Client: The target is an EthD family reductase from Actinomycetota: MIKIVALLKRRPDVTLEQFCSYYEHHHAALFARSIPPDVAAAVKHYVQNHAVRLGRSTSDPPYDCVTEIGFDDLAGMQRWTNWYLGEDGKVLRDDEETFMDTGARVVIVTDERNIGVNR

The starting design is an 87-residue minibinder: GLSLEEQIAALEKQHRKDMKDSKAMMVKNLKKGIKRARKIAKSPKGTPAMLRAALKDVRHTKKMYRNLFADLDELLKEKIASKIAAQ

Backbone model:
């Protein structure tokens, strides 16, 4: 599976609780209702991995959330990327500016390899 | 089946197609973003803050495509190395 992996930081003026709630509920709902059917069919995996603070560290984790968007192949990823970066994806990009530090965001294209340690 | 050389050539051909398609879409999306910024600059309702936001969006889109092209190049290298290692 080809995955876009996005490492996200919240804006300095947004609390962690506000970021997590907004991203999971408001932004995710906007994503779901804004995505065209042909692009949605290409998205095989969408997961938000919210950083956990267990009270053992004196410092924040380096990122607040790691988002995975998965596709069967590069063609699916390119279809998503071209929509997201195009005019019709601007609604998402504008919304991201309201709660995340887009300047600190890191995006990596990955080739997922399932090692299967319990097989 | 295909020889190693033929398998590598097929990977390189697909990569050239993927790059060509993404570059064409980048040009289309950047042109639309610049047109939107120009419309704001000429509008009596356009503000400097609106123009700055539109130009920031264009710069962000350009950066994201540049990163995509670099990632596609690295993915090709990894796929070729994997084919060689599997021999």
């Amino acid at each position: 599976m080809i995955k876009i992996v996005a490492l996200l930081k919240r804006r300095p003026d947004v609390t962690l609780e506000q970021f997590c709630s907004y991203y999971e509920h408001h932004h995710a709902a906007l994503f779901a209702r804004s995505i065209p059917p042909d692009v949605a069919a290409a998205v095989k995996h969408y997961v938000q991995n919210h950083a956990v603070r267990l009270g053992r560290s004196t410092s924040d984790p380096p990122y607040d959330c790691v988002t995975e968007i998965g596709f069967d192949d590069l063609a699916g990823m390119q279809r998503w990327t071209n929509w997201y970066l195009g005019e019709d994806g601007k609604v998402l990009r504008d919304d991201e500016e309201t709660f995340m530090d887009t300047g600190a965001r890191v995006v990596i294209v990955t080739d997922e390899r399932n090692i299967g340690v319990n097989r | 089946g295909l020889s190693l050389e033929e398998q590598i050539a097929a990977l390189e051909k697909q990569h050239r197609k993927d790059m060509k398609d993404s570059k064409a879409m980048m040009v289309k999306n950047l042109k639309k973003g610049i047109k939107r910024a120009r419309k704001i600059a000429k509008s009596p309702k356009g503000t400097p803050a609106m123009l700055r936001a539109a130009l920031k969006d264009v710069r962000h889109t350009k950066k994201m495509y540049r990163n995509l092209f670099a990632d596609l190049d690295e993915l090709l290298k990894e796929k070729i190395a994997s084919k060689i290692a599997a021999q």

How does it sit?

Consultant: All structures and binding outcomes here come from computation, not measurement. Two binder helices meet the target. On the first, Ser22 hydrogen-bonds to target Gln78, while Met25 and Asn29 rest against target Asn82 and Gly86. On the second, Lys56 and Asp57 form salt bridges with target Glu97 and Arg93, Tyr65 hydrogen-bonds to target Asn82, and Leu72 and Leu75 cover target Leu74. Each candidate is built on and compared with the reference, the best design so far.

Client: Binder Lys32, in the first helix, grazes target Glu87. True or false: lysine 32 to alanine would boost affinity.

Consultant: True, predicted affinity goes up, and this becomes the reference. Ala32 nestles against Glu87. A compact, helix-favoring residue probably serves better than a flexible lysine that makes little use of its charge.

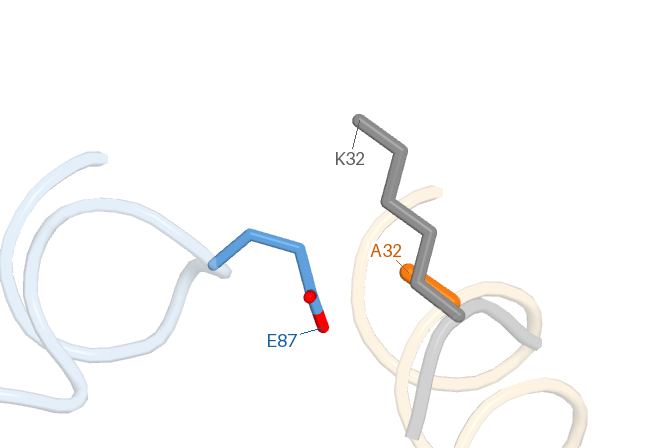
Lysine 32 to alanine beside target Glu87, with the old side chain gray, the new one orange and target residues blue. Only one of the repeated predictions is pictured each time, with dashes for its possible hydrogen bonds; only those that persist from model to model count as bonds in the text.

Client: Binder Asp18 touches target Leu74 and Gln78; binder Arg36 pairs with target Glu87, near the positive Lys90 and Arg93. With aspartate 18 to glutamate and arginine 36 to lysine, does the candidate bind less well?

Consultant: Yes, far less well in the predictions, so the reference stays. No reliable binding arrangement emerges. Both substitutions preserve charge, suggesting that side-chain geometry matters, but neither can be blamed alone.

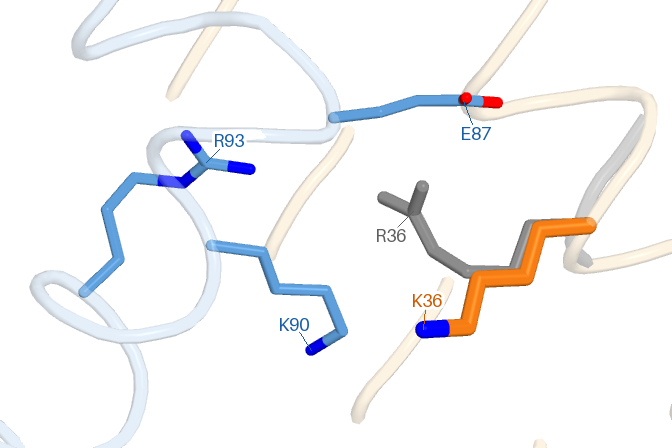
Arginine 36 to lysine, with target Glu87, Lys90 and Arg93.

Client: Is aspartate 57 to asparagine, at the salt bridge to target Arg93, tolerated without loss of affinity?

Consultant: No, much of the predicted affinity is lost, and we keep aspartate. The binder's placement becomes uncertain. Asparagine is similar in size but neutral, which points to a need for the charge.

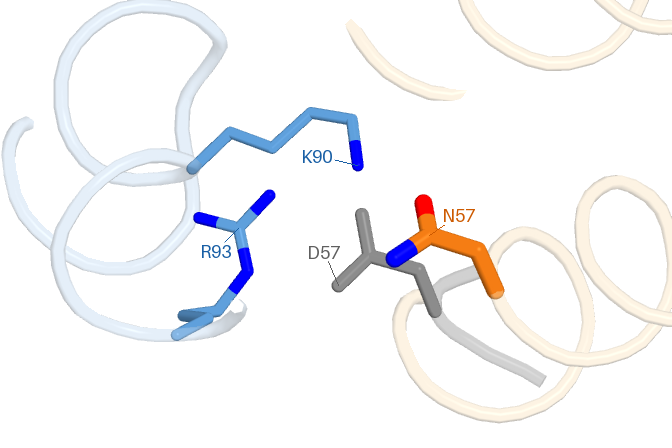
Aspartate 57 to asparagine, with target Lys90 and Arg93.

Client: Binder Glu78, in the second helix, brushes target Arg113. What does glutamate 78 to tryptophan do?

Consultant: Nothing notable; modelled binding holds steady, and the reference stands. Tryptophan lies against target Asp111 and Arg113, but covering these charged residues apparently earns little.

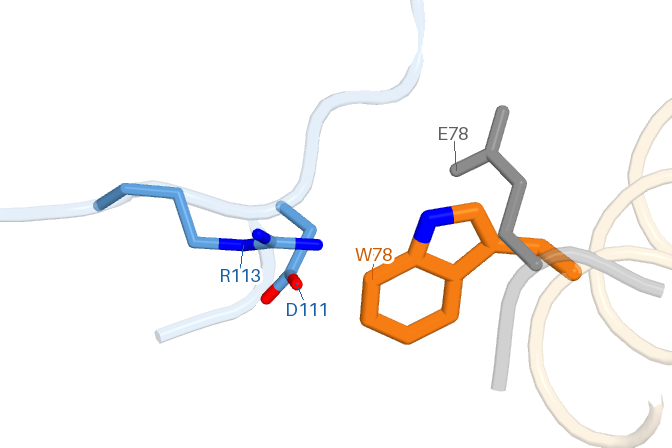
Glutamate 78 to tryptophan, with target Asp111 and Arg113.

Client: Binder Asp18 has a backbone hydrogen bond with target Gln78, and Met25 leans on target Asn82. Does combining aspartate 18 to lysine with methionine 25 to glutamate hurt binding?

Consultant: Yes, it hurts predicted binding, and neither is kept. The same contacts persist, so they don't explain the loss. Partly burying glutamate's charge may be costly, though the lysine could also contribute.

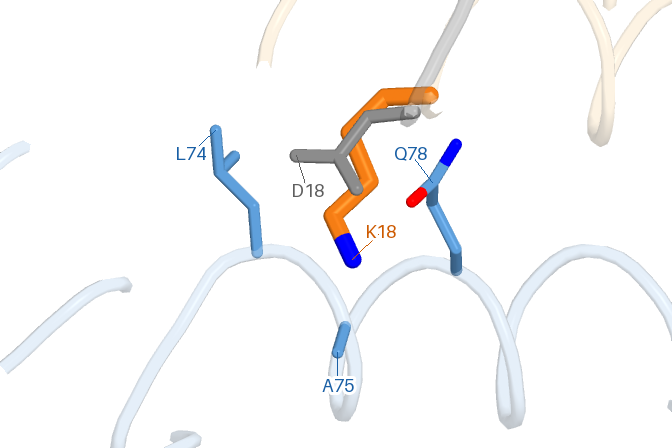
Aspartate 18 to lysine, with target Leu74, Ala75 and Gln78.

Client: True or false: aspartate 57 to serine, replacing the partner of target Arg93, would raise affinity.

Consultant: False; computed affinity drops steeply, and the reference is unchanged. The binder has no dependable placement, plausibly because short, neutral serine cannot replace the salt bridge.

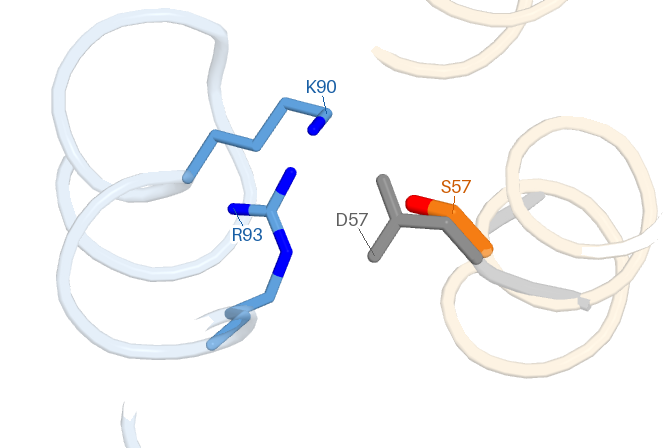
Aspartate 57 to serine, laid onto the earlier design's pose, with target Lys90 and Arg93.

Client: Binder Ser22 hydrogen-bonds to target Gln78. Binder Asn29 bonds to the backbone of target Asn82 and touches Leu85 and Gly86. Does a candidate with serine 22 to glutamine and asparagine 29 to histidine bind less well?

Consultant: Yes, it is predicted to bind far less well and is set aside. Its contacts are too uncertain to describe. Larger side chains may disrupt these close hydrogen bonds, but their effects can't be separated.

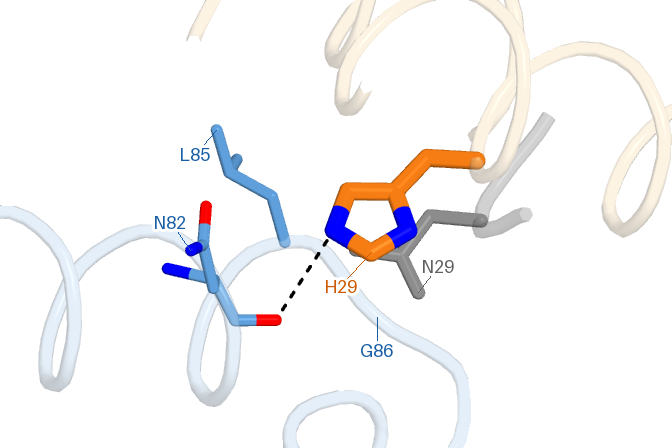
Asparagine 29 to histidine, with target Asn82, Leu85 and Gly86.

Client: Binder Thr61, in the second helix, only just reaches target Leu85. Is threonine 61 to isoleucine tolerated?

Consultant: Yes, and predicted affinity even improves, making this the reference. Ile61 rests against target Arg93. Its larger nonpolar surface may support the arginine that binder Asp57 pairs with.

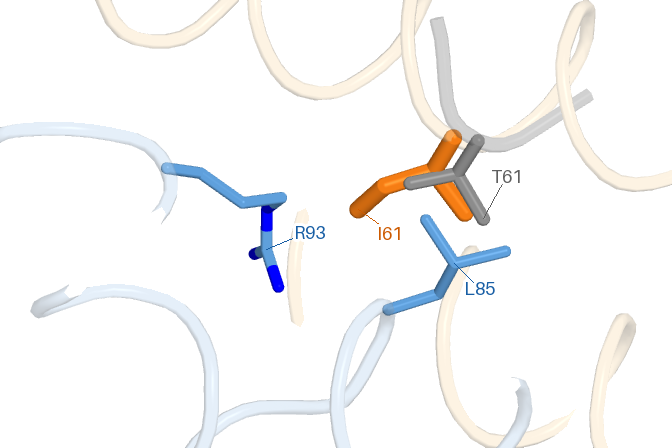
Threonine 61 to isoleucine, with target Leu85 and Arg93.

Client: Binder Asp57 still pairs with target Arg93, while Lys79, farther along that helix, has no lasting target contact. What do aspartate 57 to asparagine and lysine 79 to arginine do together?

Consultant: They greatly weaken modelled binding, and neither carries forward. No convincing complex forms. The asparagine has this effect alone, so the missing salt bridge is probably explanation enough.

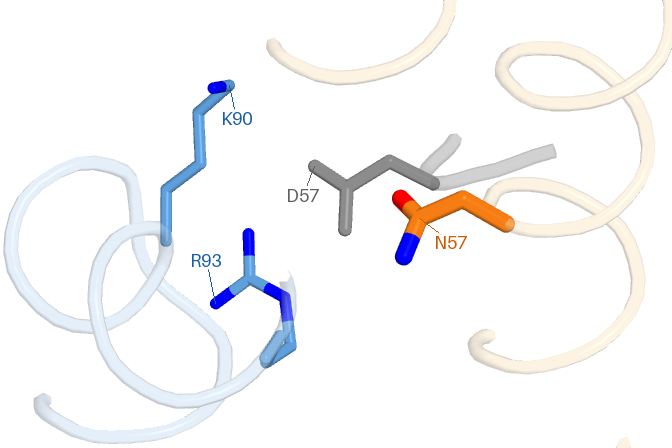
Aspartate 57 to asparagine, near target Lys90 and Arg93.

Client: Binder Met64, in the second helix, lies against target Leu85. Does methionine 64 to glycine hurt binding?

Consultant: No, it helps in the predictions, and this becomes the reference. Gly64 hardly meets Leu85, but binder Lys56 gains packing against target Glu97, and binder His60 against target Tyr84. Glycine usually destabilizes helices, yet removing bulk here may let this one settle closer.

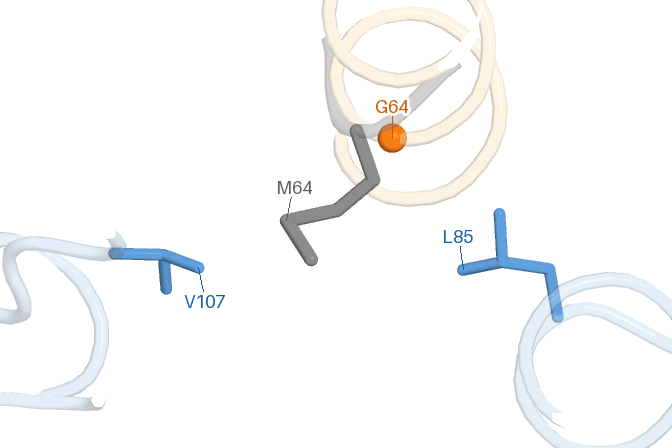
Methionine 64 to glycine, with target Leu85 and Val107.

Client: Binder Gly33, in the first helix, skims target Glu87. True or false: glycine 33 to asparagine would boost affinity.

Consultant: False; predicted affinity goes down, so glycine stays. Asn33 hydrogen-bonds to Glu87, and binder Arg36 is no longer close to the positive target Arg93. Both look favorable, so the contacts leave this loss unexplained.

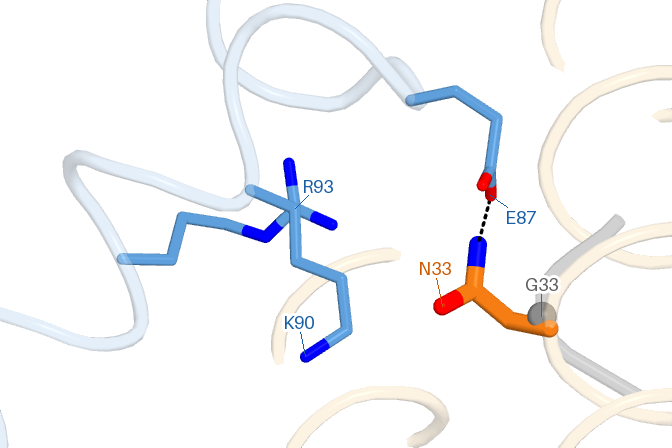
Glycine 33 to asparagine, with target Glu87, Lys90 and Arg93.

Client: Binder Tyr65 hydrogen-bonds to target Asn82 and touches Leu85. Does the tyrosine 65 to tryptophan candidate bind less well than the reference?

Consultant: No, about as well by prediction, and the reference stands. Tryptophan keeps both contacts. Binder Ser22 and Asn29 also gain hydrogen bonds to target Asn82 and the Glu87 backbone, respectively, without net benefit. Either hydrogen-bonding aromatic seems to suffice.

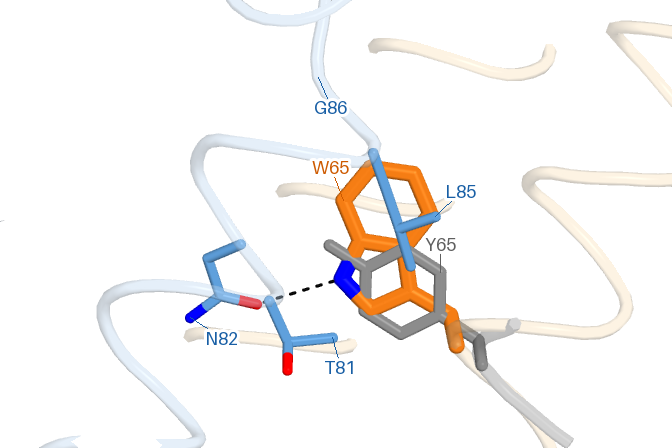
Tyrosine 65 to tryptophan, with target Thr81, Asn82, Leu85 and Gly86.

Client: Binder Asp18 meets target Gln78 through packing and a backbone hydrogen bond. Is aspartate 18 to serine tolerated?

Consultant: Yes, with computed affinity essentially unchanged, though it isn't carried forward. Serine loses the packing but keeps the bond, suggesting that the negative charge is dispensable here.

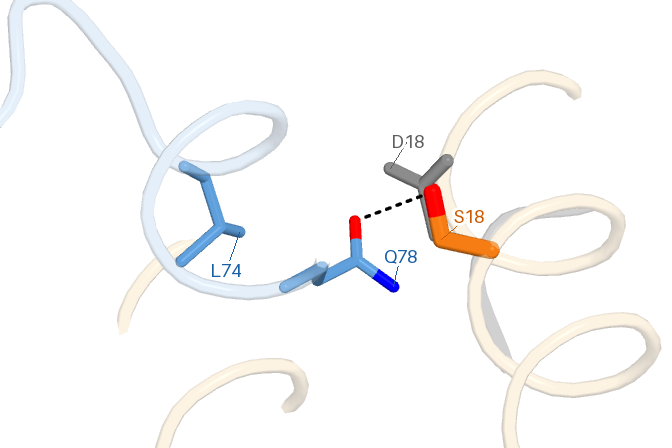
Aspartate 18 to serine, with target Leu74 and Gln78.

Client: Binder Asn29 sits against Gly86 in a target loop. What does asparagine 29 to glutamine do?

Consultant: It sharply weakens predicted binding, so asparagine remains. Glutamine still touches Gly86 and bonds to the backbone of target Asn82, but distant binder Leu72 loses contact with target Gln78. The extra length may shift how the binder sits.

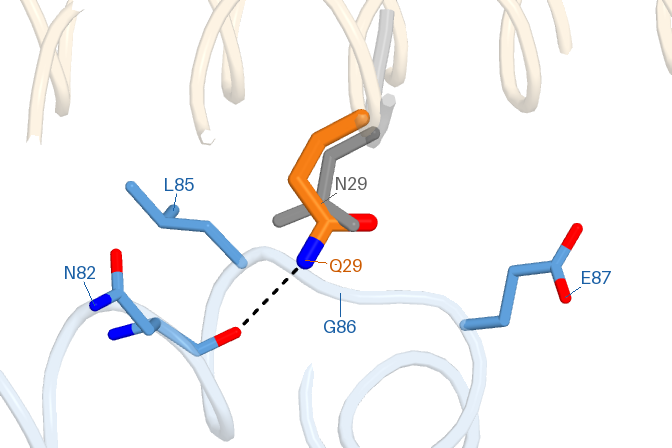
Asparagine 29 to glutamine, with target Asn82, Leu85, Gly86 and Glu87.

Client: Does aspartate 57 to proline, at the bridge to target Arg93, hurt binding?

Consultant: Yes, it hurts modelled binding severely, and the reference holds. The binder cannot be placed reliably. Proline removes the charge and may also distort the helix.

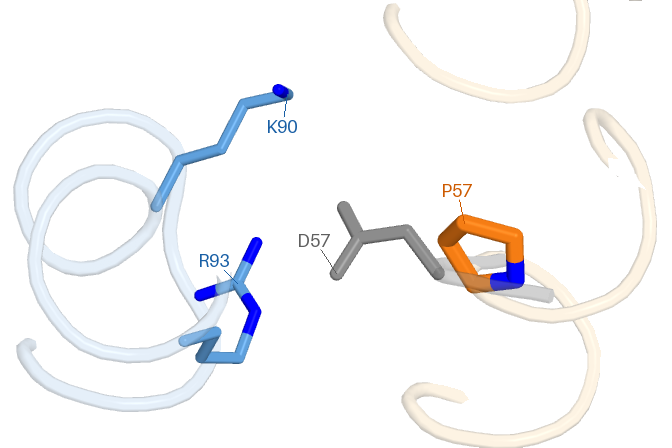
Aspartate 57 to proline, with target Lys90 and Arg93.

Client: In the second helix, binder Asp71 touches target Val109, and Leu72 touches target Leu74 and Gln78. True or false: aspartate 71 to alanine with leucine 72 to methionine would boost affinity.

Consultant: True, predicted affinity rises, and this becomes the reference. Ala71 meets target Met77 and Val109, while Met72 keeps the Leu74 contact. Binder Tyr65 and Leu68 gain packing against target Thr81 and Met77, Ile61 trades target Arg93 for Leu85, and Lys56 loses its packing against target Glu97. Removing a charge from a hydrophobic patch plausibly helps, but neither substitution can take sole credit.

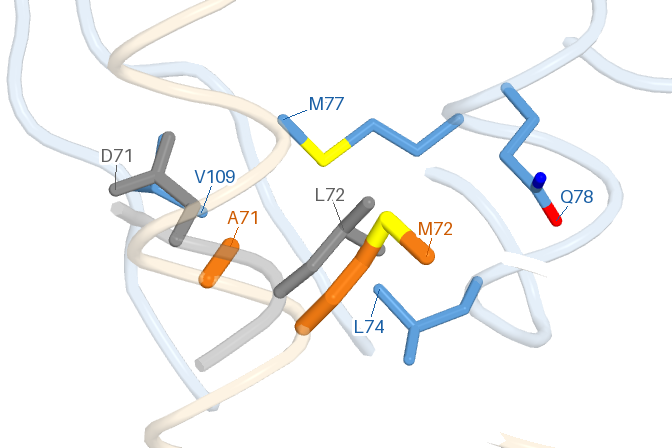
Aspartate 71 to alanine and leucine 72 to methionine, with target Leu74, Met77, Gln78 and Val109.

Client: Which design is best overall?

Consultant: That candidate, which carries Ala32, Ile61, Gly64, Ala71 and Met72. Its interface is modelled with confidence, and it is predicted to bind far better than the start: GLSLEEQIAALEKQHRKDMKDSKAMMVKNLKAGIKRARKIAKSPKGTPAMLRAALKDVRHIKKGYRNLFAAMDELLKEKIASKIAAQ

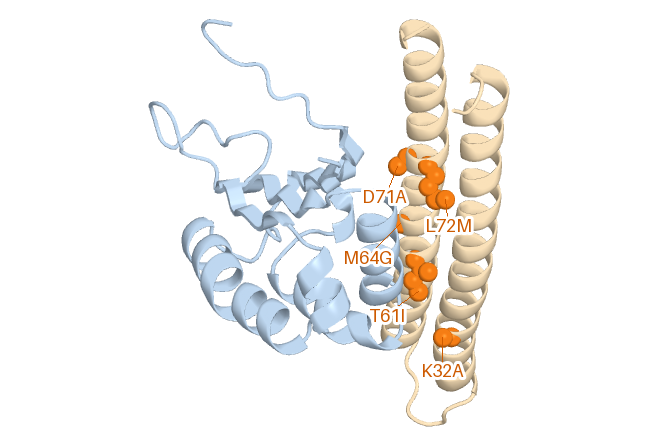
The whole final complex, with the target pale blue, the binder pale orange and side chains that differ from the start as orange spheres.

Client: What does this target want from a binder?

Consultant: The predictions favor aspartate at binder position 57, paired with target Arg93, and asparagine rather than anything longer at 29. Around these, the best design has Lys56 bridging to target Glu97, and Ser22 and His60 hydrogen-bonding to target Gln78 and Arg105. Position 65 takes tyrosine or tryptophan against target Asn82 and Leu85.

They also favor small residues at binder positions 32, 33 and 64, isoleucine at 61, and a nonpolar face at 68, 71, 72 and 75 over target Leu74, Met77 and Val109. They argue against neutralizing position 57, enlarging 29 or 33, or assuming that a conservative substitution is safe or that an added contact will help.